# Fitting a helical minibinder to ribonuclease VapC

This site on ribonuclease VapC mixes greasy side chains with charges of both signs. A binder has to cover the former, which shed water readily, without stranding the latter, which need either water or a polar partner. Our candidate is a 94-residue minibinder that presents its second helix to the site.

Target sequence: MKYLLDTNICVYWRKGNDHIEQKILSGGIDNILVSFITASELYYGAYKSERVDENLAMIRNLIDHINVIESDDAISEAFGKLKASLEKAGMIIDDADLFIAACALVHGLTVVTNNTKHFKRIEDLKLDNWI

Starting binder: MEKEKSKSEEEKFEELVKQLRKLFEEFQKEFEEMIKRFKEAFGESGDDGEDEESKERYFLLMLRDFRFRLVLFYFKIVREFREEREEMERRRRQ

Here is the predicted structure of the unmutated complex.
């Protein structure tokens, strides 16, 4: 099973959450992924931190050694379809979450998040919570 | 042929060990610097109770960051061994 980690899960992992680390180690390098959105948010967190250089080095190390799903045309189309469908149903979900969901739907991934409430609104999206 | 394959694997393993040693050296330097900063704060600033909890917190944060880097280094090792094995199998089939 392949897992797409959201930003908060990556933060909890770095903070030493044992359960998350056990799940990551048991899943293995090929089955643990982050989206370009999560990479962007981690870099943002590093640049606004008190120890910018140290945190940047850590985030680069993560990005260099974990699979990152980049955006492409298939993800862009999935995002547009998903956003239009949710707006028609009267549901507003943040664009960052929609891109993460689009990545997961296109690549058949399970989204790992501690905030499943927003993602549950997306039909056919596989979800897990490692908190 | 097996000697060359064995040499290549040994050279890659030695490079990974060198990188791991470098990571431990960086951790040691950061750890010693943190201890030095704590000693300077205690020797000059005053209240031991407050600074003692701050020192423990900094040590735990450093250990946590090191643990995280070790997992990433483990992923690097696994990836490199897998790529090496796949390359050798591809050459044998050709």
């Amino acid at each position: 099973m392949k897992y797409l980690l959201d930003t908060n899960i990556c933060v909890y992992w770095r903070k030493g959450n044992d359960h998350i680390e056990q799940k990551i180690l048991s899943g293995g390098i090929d089955n643990i992924l982050v989206s370009f959105i999560t990479a962007s948010e981690l870099y943002y967190g590093a640049y606004k931190s008190e120890r910018v250089d140290e945190n940047l080095a850590m985030i680069r190390n993560l990005i260099d050694h974990i699979n990152v799903i980049e955006s492409d045309d298939a993800i862009s189309e999935a995002f547009g379809k998903l956003k239009a469908s949710l707006e028609k149903a009267g549901m507003i979900i943040d664009d960052a979450d929609l891109f993460i969901a689009a990545c997961a739907l296109v690549h058949g991934l399970t989204v790992v998040t501690n905030n499943t409430k927003h993602f549950k609104r997306i039909e056919d999206l596989k979800l897990d919570n490692w908190i | 042929m097996e000697k060359e394959k064995s040499k290549s694997e040994e050279e890659k393993f030695e490079e990974l060990v060198k990188q791991l040693r470098k990571l431990f050296e960086e951790f040691q330097k950061e750890f010693e610097e943190m201890i030095k900063r704590f000693k300077e704060a205690f020797g000059e600033s005053g209240d031991d109770g407050e600074d003692e909890e701050s020192k423990e917190r900094y040590f735990l944060l450093m250990l946590r960051d090191f643990r995280f880097r070790l997992v990433l280094f483990y992923f690097k090792i696994v990836r490199e061994f897998r790529e090496e094995r796949e390359e050798m199998e591809r050459r044998r089939r050709q």

All structures and binding outcomes here come from computation, not measurement. Each trial mutates the baseline, the best binder so far.

## Trial 1: V78Q

Problem: Is this binder improved by V78Q?

Solution: It appears so; predicted binding improves. Binder Val78 only grazes target Ile29. The longer glutamine rests against that loop residue and hydrogen-bonds to its backbone, which valine's side chain cannot do. V78Q joins the baseline.

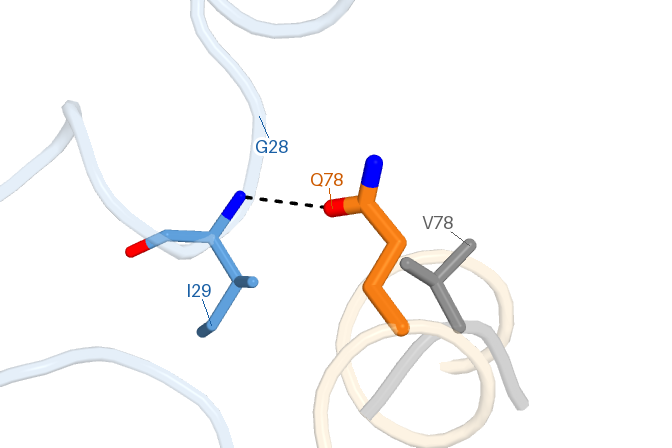
V78Q beside target Gly28 and Ile29, with the old side chain gray, the new one orange and target residues blue. Only one of the repeated predictions is pictured each time, with dashes for its possible hydrogen bonds; the text counts only contacts that most of the models share.

## Trial 2: V71F+E83R

Problem: Is binding gained or reduced with V71F+E83R?

Solution: Reduced, the model predicts, and it finds no reliable pose. Binder Val71 touches target Trp13, Glu21 and Leu25, while binder Glu83 has no lasting partner. A larger ring may crowd this interface, but neither mutation is tested alone. The baseline stands.

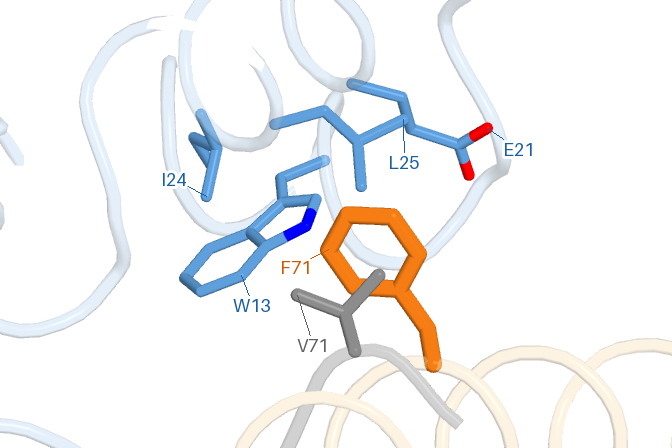
V71F with target Trp13, Glu21, Ile24 and Leu25.

## Trial 3: Y58N+L61D+R69T

Problem: How does Y58N+L61D+R69T change affinity for the target?

Solution: It probably raises it. Binder positions 58 and 61 make no stable contact before or after, and Thr69 merely brushes target Met58 and Asn61, where arginine lay against Met58. Binder Arg64 gains a hydrogen bond to the backbone of target Lys15, though the contacts offer little explanation otherwise. All three mutations are kept.

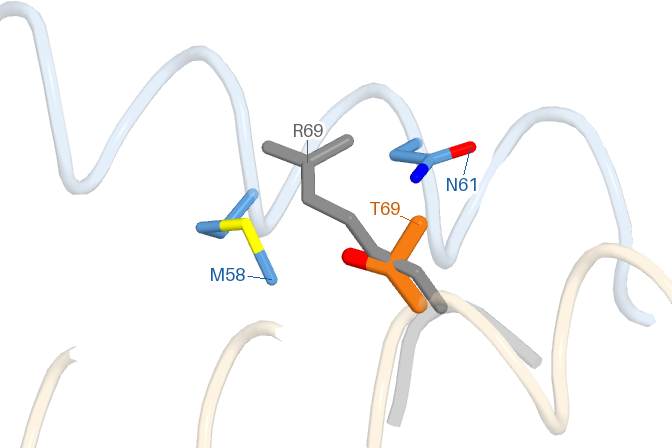
R69T with target Met58 and Asn61.

## Trial 4: Y74F

Problem: What does Y74F do to the strength of the complex?

Solution: Nothing notable is predicted. Either ring at binder position 74 leans on target Leu25, so the hydroxyl seems dispensable. The baseline keeps tyrosine.

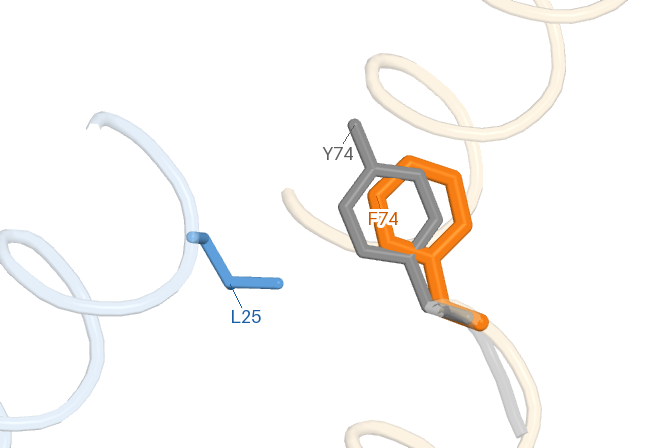
Y74F beside target Leu25.

## Trial 5: L72K+F75Y+R79T

Problem: Is this binder improved by L72K+F75Y+R79T?

Solution: It appears not; predicted binding worsens sharply, with no trustworthy pose. In the baseline, binder Leu72 sits against target Trp13, Asn61 and Leu62, Phe75 covers the target's Ile24 and Ile29, and Arg79 touches the target's His65. Putting a charge and a hydroxyl into largely greasy surroundings is plausibly costly. The variant is dropped.

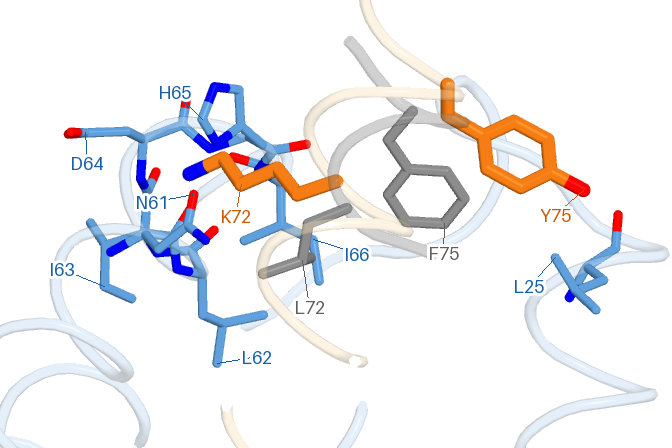
F75Y and L72K, laid onto the earlier design's pose, near target Leu25, Asn61, Leu62 and His65.

## Trial 6: M62D+F75A+K76S

Problem: Is binding gained or reduced with M62D+F75A+K76S?

Solution: Gained, by prediction. Unlike methionine, binder Asp62 forms a salt bridge with target Arg51, which binder Asn58 now also reaches. Ala75 keeps only target Ile29 of the ring's former partners, and Ser76 loosens the contact with target His65. Binder Gln78 gains a hydrogen bond to the backbone of target Leu25, suggesting that the helix settles differently. All three carry forward.

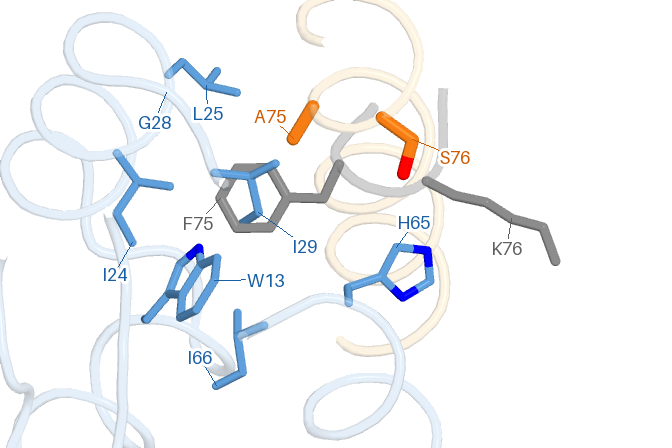
F75A and K76S with target Trp13, Ile24, Leu25, Ile29 and His65.

## Trial 7: L72H+A75S+R79H

Problem: How does L72H+A75S+R79H change affinity for the target?

Solution: It probably lowers it greatly, and the pose is uncertain. Polar groups replace binder Leu72 and Ala75, which face target Trp13 and Ile29 respectively. Histidine also displaces binder Arg79, the salt-bridge partner of target Asp30. Any of these could contribute, and none is kept.

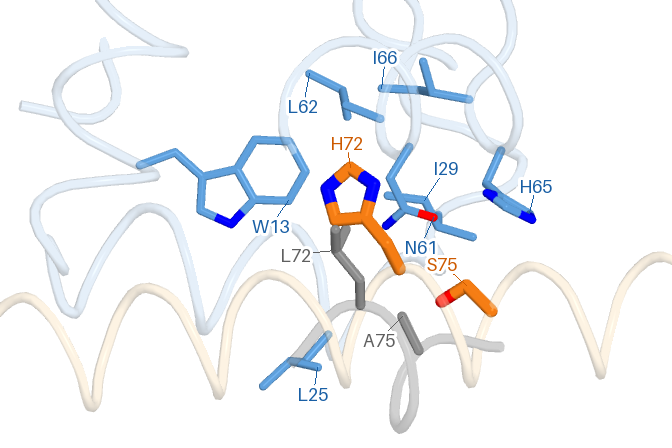
L72H and A75S with target Trp13, Ile29, Leu62 and His65.

## Trial 8: F68Y+T69N+A75Q

Problem: What does F68Y+T69N+A75Q do to the strength of the complex?

Solution: It is predicted to weaken it severely, leaving no dependable pose. Binder Phe68 nestles among target Trp13, Arg14, Met58 and Leu62, where a hydroxyl might find neither room nor partner. The new amides at binder positions 69 and 75 could also be responsible. The baseline holds.

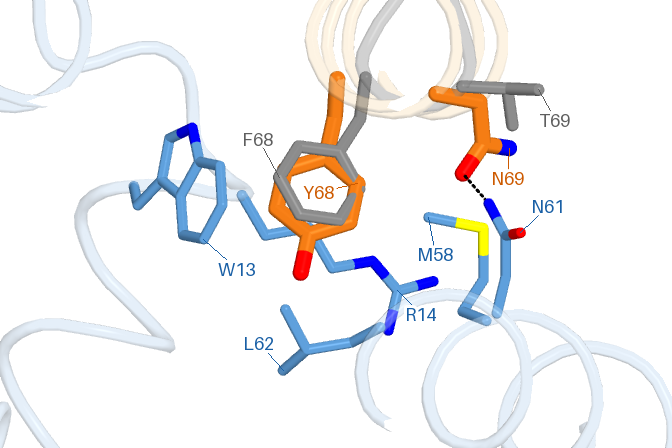
F68Y and T69N with target Trp13, Arg14, Met58, Asn61 and Leu62.

## Trial 9: A75F

Problem: Is this binder improved by A75F?

Solution: It appears not; modelled binding worsens. The restored ring reaches beyond target Ile29 to Trp13, Ile24 and Leu25. However, binder Gln78 loses its hydrogen bond to the backbone of target Leu25, and binder Arg79 lies less closely against target Asp30. The bulk may cost its neighbours more than it contributes. Alanine stays.

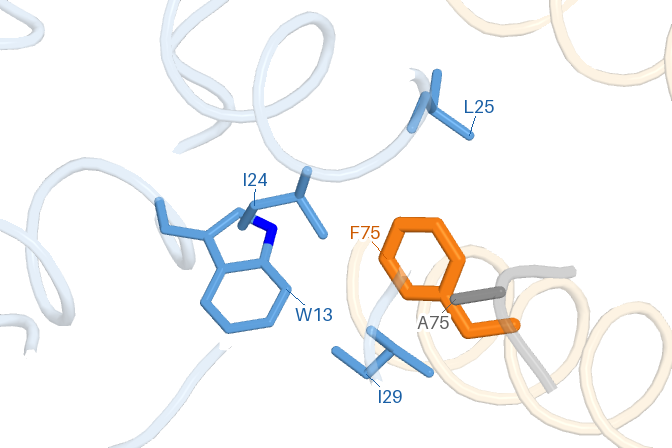
A75F with target Trp13, Ile24, Leu25 and Ile29.

## Trial 10: R64L+R67F+R82S

Problem: Is binding gained or reduced with R64L+R67F+R82S?

Solution: Greatly reduced, in the model. Binder Leu64 still touches target Lys15, but salt bridges vanish between binder 67 and target Glu21, and between binder 82 and target Asp30. Binder Glu32 and Glu83 now lie near those same acids, so repulsion probably replaces attraction. The baseline keeps its arginines.

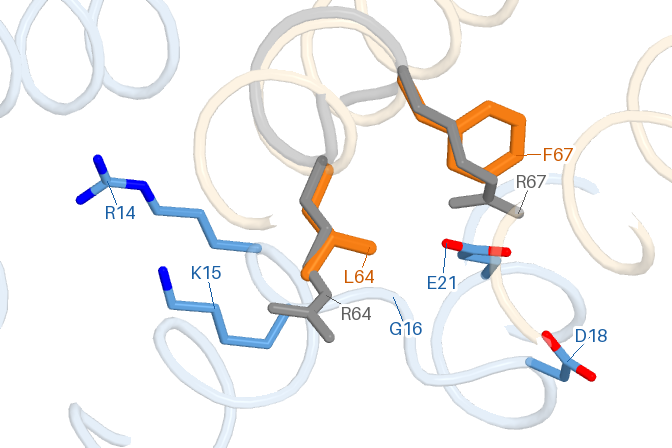
R67F and R64L with target Arg14, Lys15, Asp18 and Glu21.

## Trial 11: F24Y+N58R

Problem: How does F24Y+N58R change affinity for the target?

Solution: It probably lowers it. Binder Asn58 hydrogen-bonds to target Arg51; arginine loses that bonding and brings a like charge, which may explain the decline. On the binder's first helix, either ring at position 24 only skims the target. Neither mutation is kept.

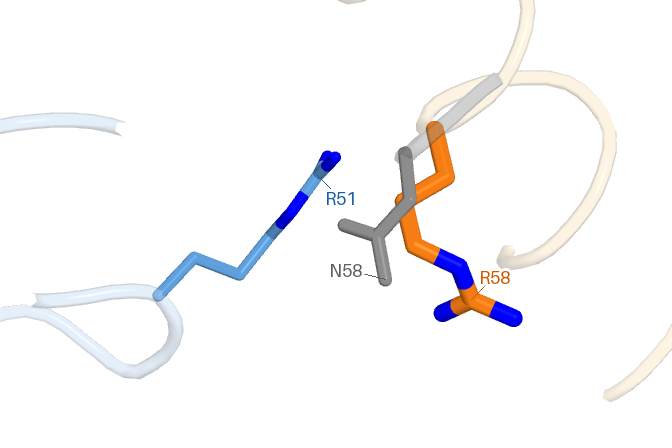
N58R beside target Arg51.

## Trial 12: D65N

Problem: What does D65N do to the strength of the complex?

Solution: It weakens the predicted complex. Binder Asn65 still rests against target Met58, but the salt bridge to target Arg14 becomes a hydrogen bond from a neutral amide. Since the shape hardly changes, the charge likely matters. Aspartate remains.

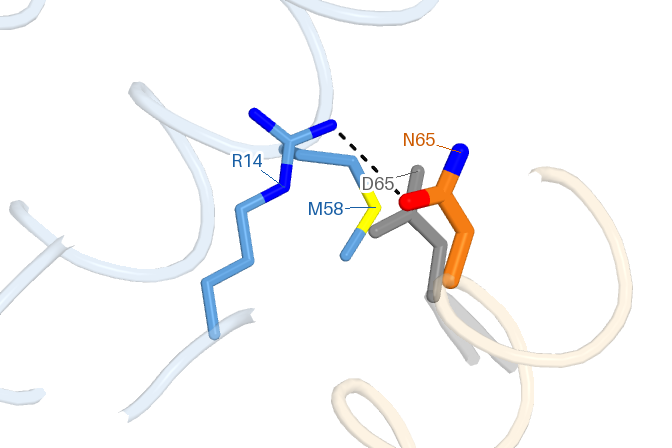
D65N with target Arg14 and Met58.

## Trial 13: E32K+R67K+V71F

Problem: Is this binder improved by E32K+R67K+V71F?

Solution: It appears so; computed binding improves. On the binder's first helix, Lys32 turns a like-charge encounter with target Asp18 into a salt bridge, while binder Lys67 preserves the bridge to target Glu21. Binder Phe71 spreads over target Trp13, Glu21, Ile24 and Leu25, where valine was touching only Glu21.

V71F was part of a losing pair in trial 2, when the binder still had Phe75. The rings reach overlapping target residues, so perhaps only one fits. All three mutations enter the baseline.

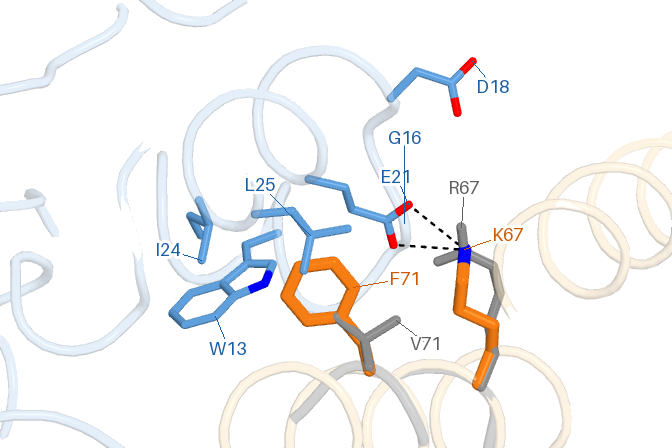
V71F and R67K with target Trp13, Asp18, Glu21, Ile24 and Leu25.

## Trial 14: R64Q+E83R

Problem: Is binding gained or reduced with R64Q+E83R?

Solution: Gained, according to the model. Binder Gln64 settles against target Lys15, removing a positive charge from beside that residue and target Arg14. Binder Arg83 forms a salt bridge with target Asp30, which glutamate would repel. Either or both may help, and both are kept.

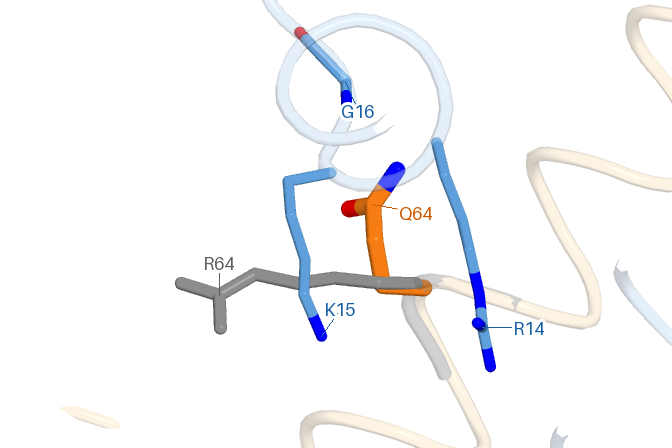
R64Q with target Arg14, Lys15 and Gly16.

## Trial 15: K67T+L72R+R79Q

Problem: How does K67T+L72R+R79Q change affinity for the target?

Solution: It probably lowers it a great deal. Binder Thr67 loses the bridge to target Glu21, and Gln79 loses touch with target Ile29. Binder Arg72 hydrogen-bonds to target Asn61 but puts a charge beside target Trp13 and Leu62, likely a poor trade. The variant is set aside.

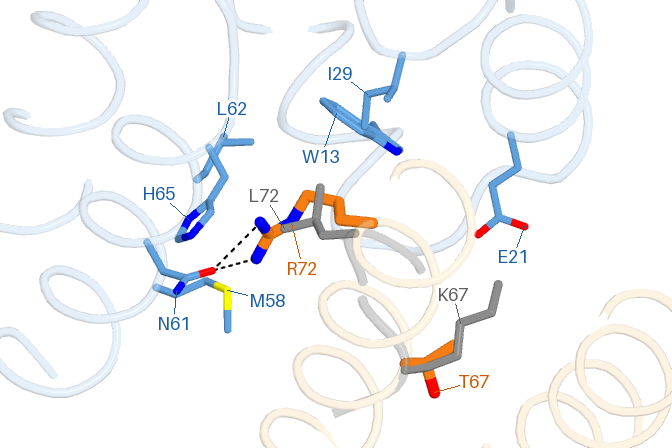
L72R and K67T with target Trp13, Glu21, Asn61 and Leu62.

## Trial 16: K5G+D48E

Problem: What does K5G+D48E do to the strength of the complex?

Solution: Nothing notable, by prediction. Binder positions 5, in the first helix, and 48, in a loop, have no lasting target contact before or after. The baseline is unchanged.

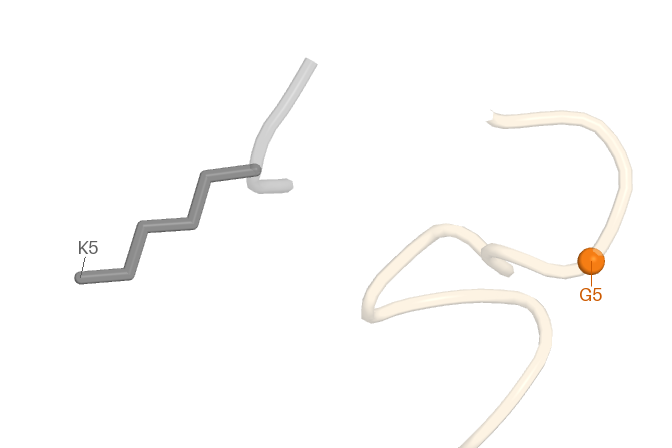
K5G, with the old binder laid onto the new pose and no target residue near enough to draw.

## Trial 17: D65K+L72I+R83K

Problem: Is this binder improved by D65K+L72I+R83K?

Solution: It appears not; predicted binding falls steeply. Binder Lys65 finds target Glu54 and Asn55, but now faces the like charges of target Arg14 and Arg51. Binder Ile72, branched closer to the backbone than leucine, loses target Asn61 and Leu62, and Lys83 lets go of target Asp30. Each loss could contribute, and the baseline stands.

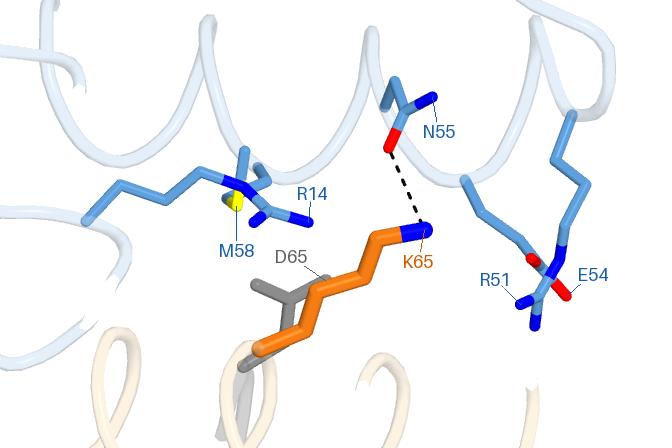
D65K with target Arg14, Arg51, Glu54, Asn55 and Met58.

## Trial 18: F31Y+S54K+R82M

Problem: Is binding gained or reduced with F31Y+S54K+R82M?

Solution: Heavily reduced, the model suggests. Binder position 31 stays off the target, Lys54 gains a bridge to target Glu50, and Met82 gives up a faint contact with target Asp30. Binder Thr69 loses a hydrogen bond to target Asn61, but these changes hardly explain so large a drop. Nothing carries forward.

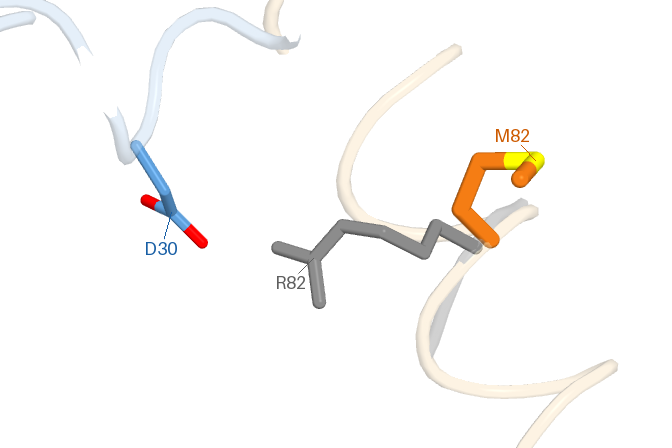
R82M near target Asp30.

## Trial 19: E52R+R79A+R82M

Problem: How does E52R+R79A+R82M change affinity for the target?

Solution: It probably leaves it unchanged. Binder position 52 remains out of contact, Ala79 keeps only a light touch on target Ile29 and Asp30, and Met82 meets target Gly28. Binder Arg83 may be partner enough for that aspartate, and R82M alone seems unlikely to explain the previous drop. The baseline is retained.

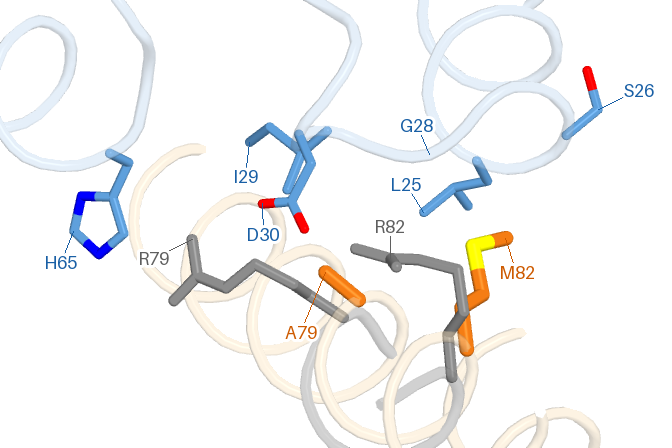
R79A and R82M with target Gly28, Ile29, Asp30 and His65.

## The resulting binder

The best design is the one from trial 14, which is predicted to bind far better than the starting binder, with a confidently modelled interface.

Final sequence: MEKEKSKSEEEKFEELVKQLRKLFEEFQKEFKEMIKRFKEAFGESGDDGEDEESKERNFLDDLQDFKFTLFLFYASIQREFRREREEMERRRRQ

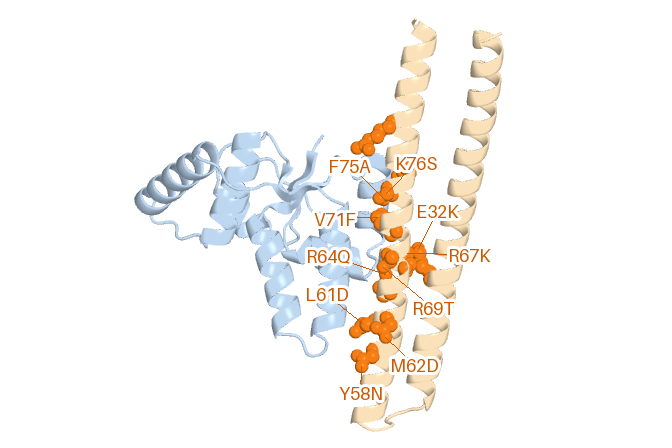
The final complex, with the target pale blue, the binder pale orange and side chains that differ from the start as orange spheres.

## What this target wants

The predictions favor a hydrophobic centre, with binder Phe68, Phe71 and Leu72 gathered around target Trp13 and its neighbours Leu25, Met58 and Leu62. Beside it, they prefer a small alanine at binder 75, either aromatic ring tested at 74, and glutamine at 78 near target Leu25 and Ile29.

Around that centre, they favor complementary charges. Binder Asp61, Asp62 and Asp65 meet target Lys15, Arg51 and Arg14, respectively, while binder Lys32, Lys67 and Arg83 meet target Asp18, Glu21 and Asp30. Neutral amides at binder 58 and 64 suit the target's basic side.

The predictions argue against bulk at binder 75, losing the charge at 65 or 67, and placing like charges face to face. Every variant that replaced binder Leu72 or Phe68 fared far worse, though always alongside other mutations, so the cautious choice is to keep both.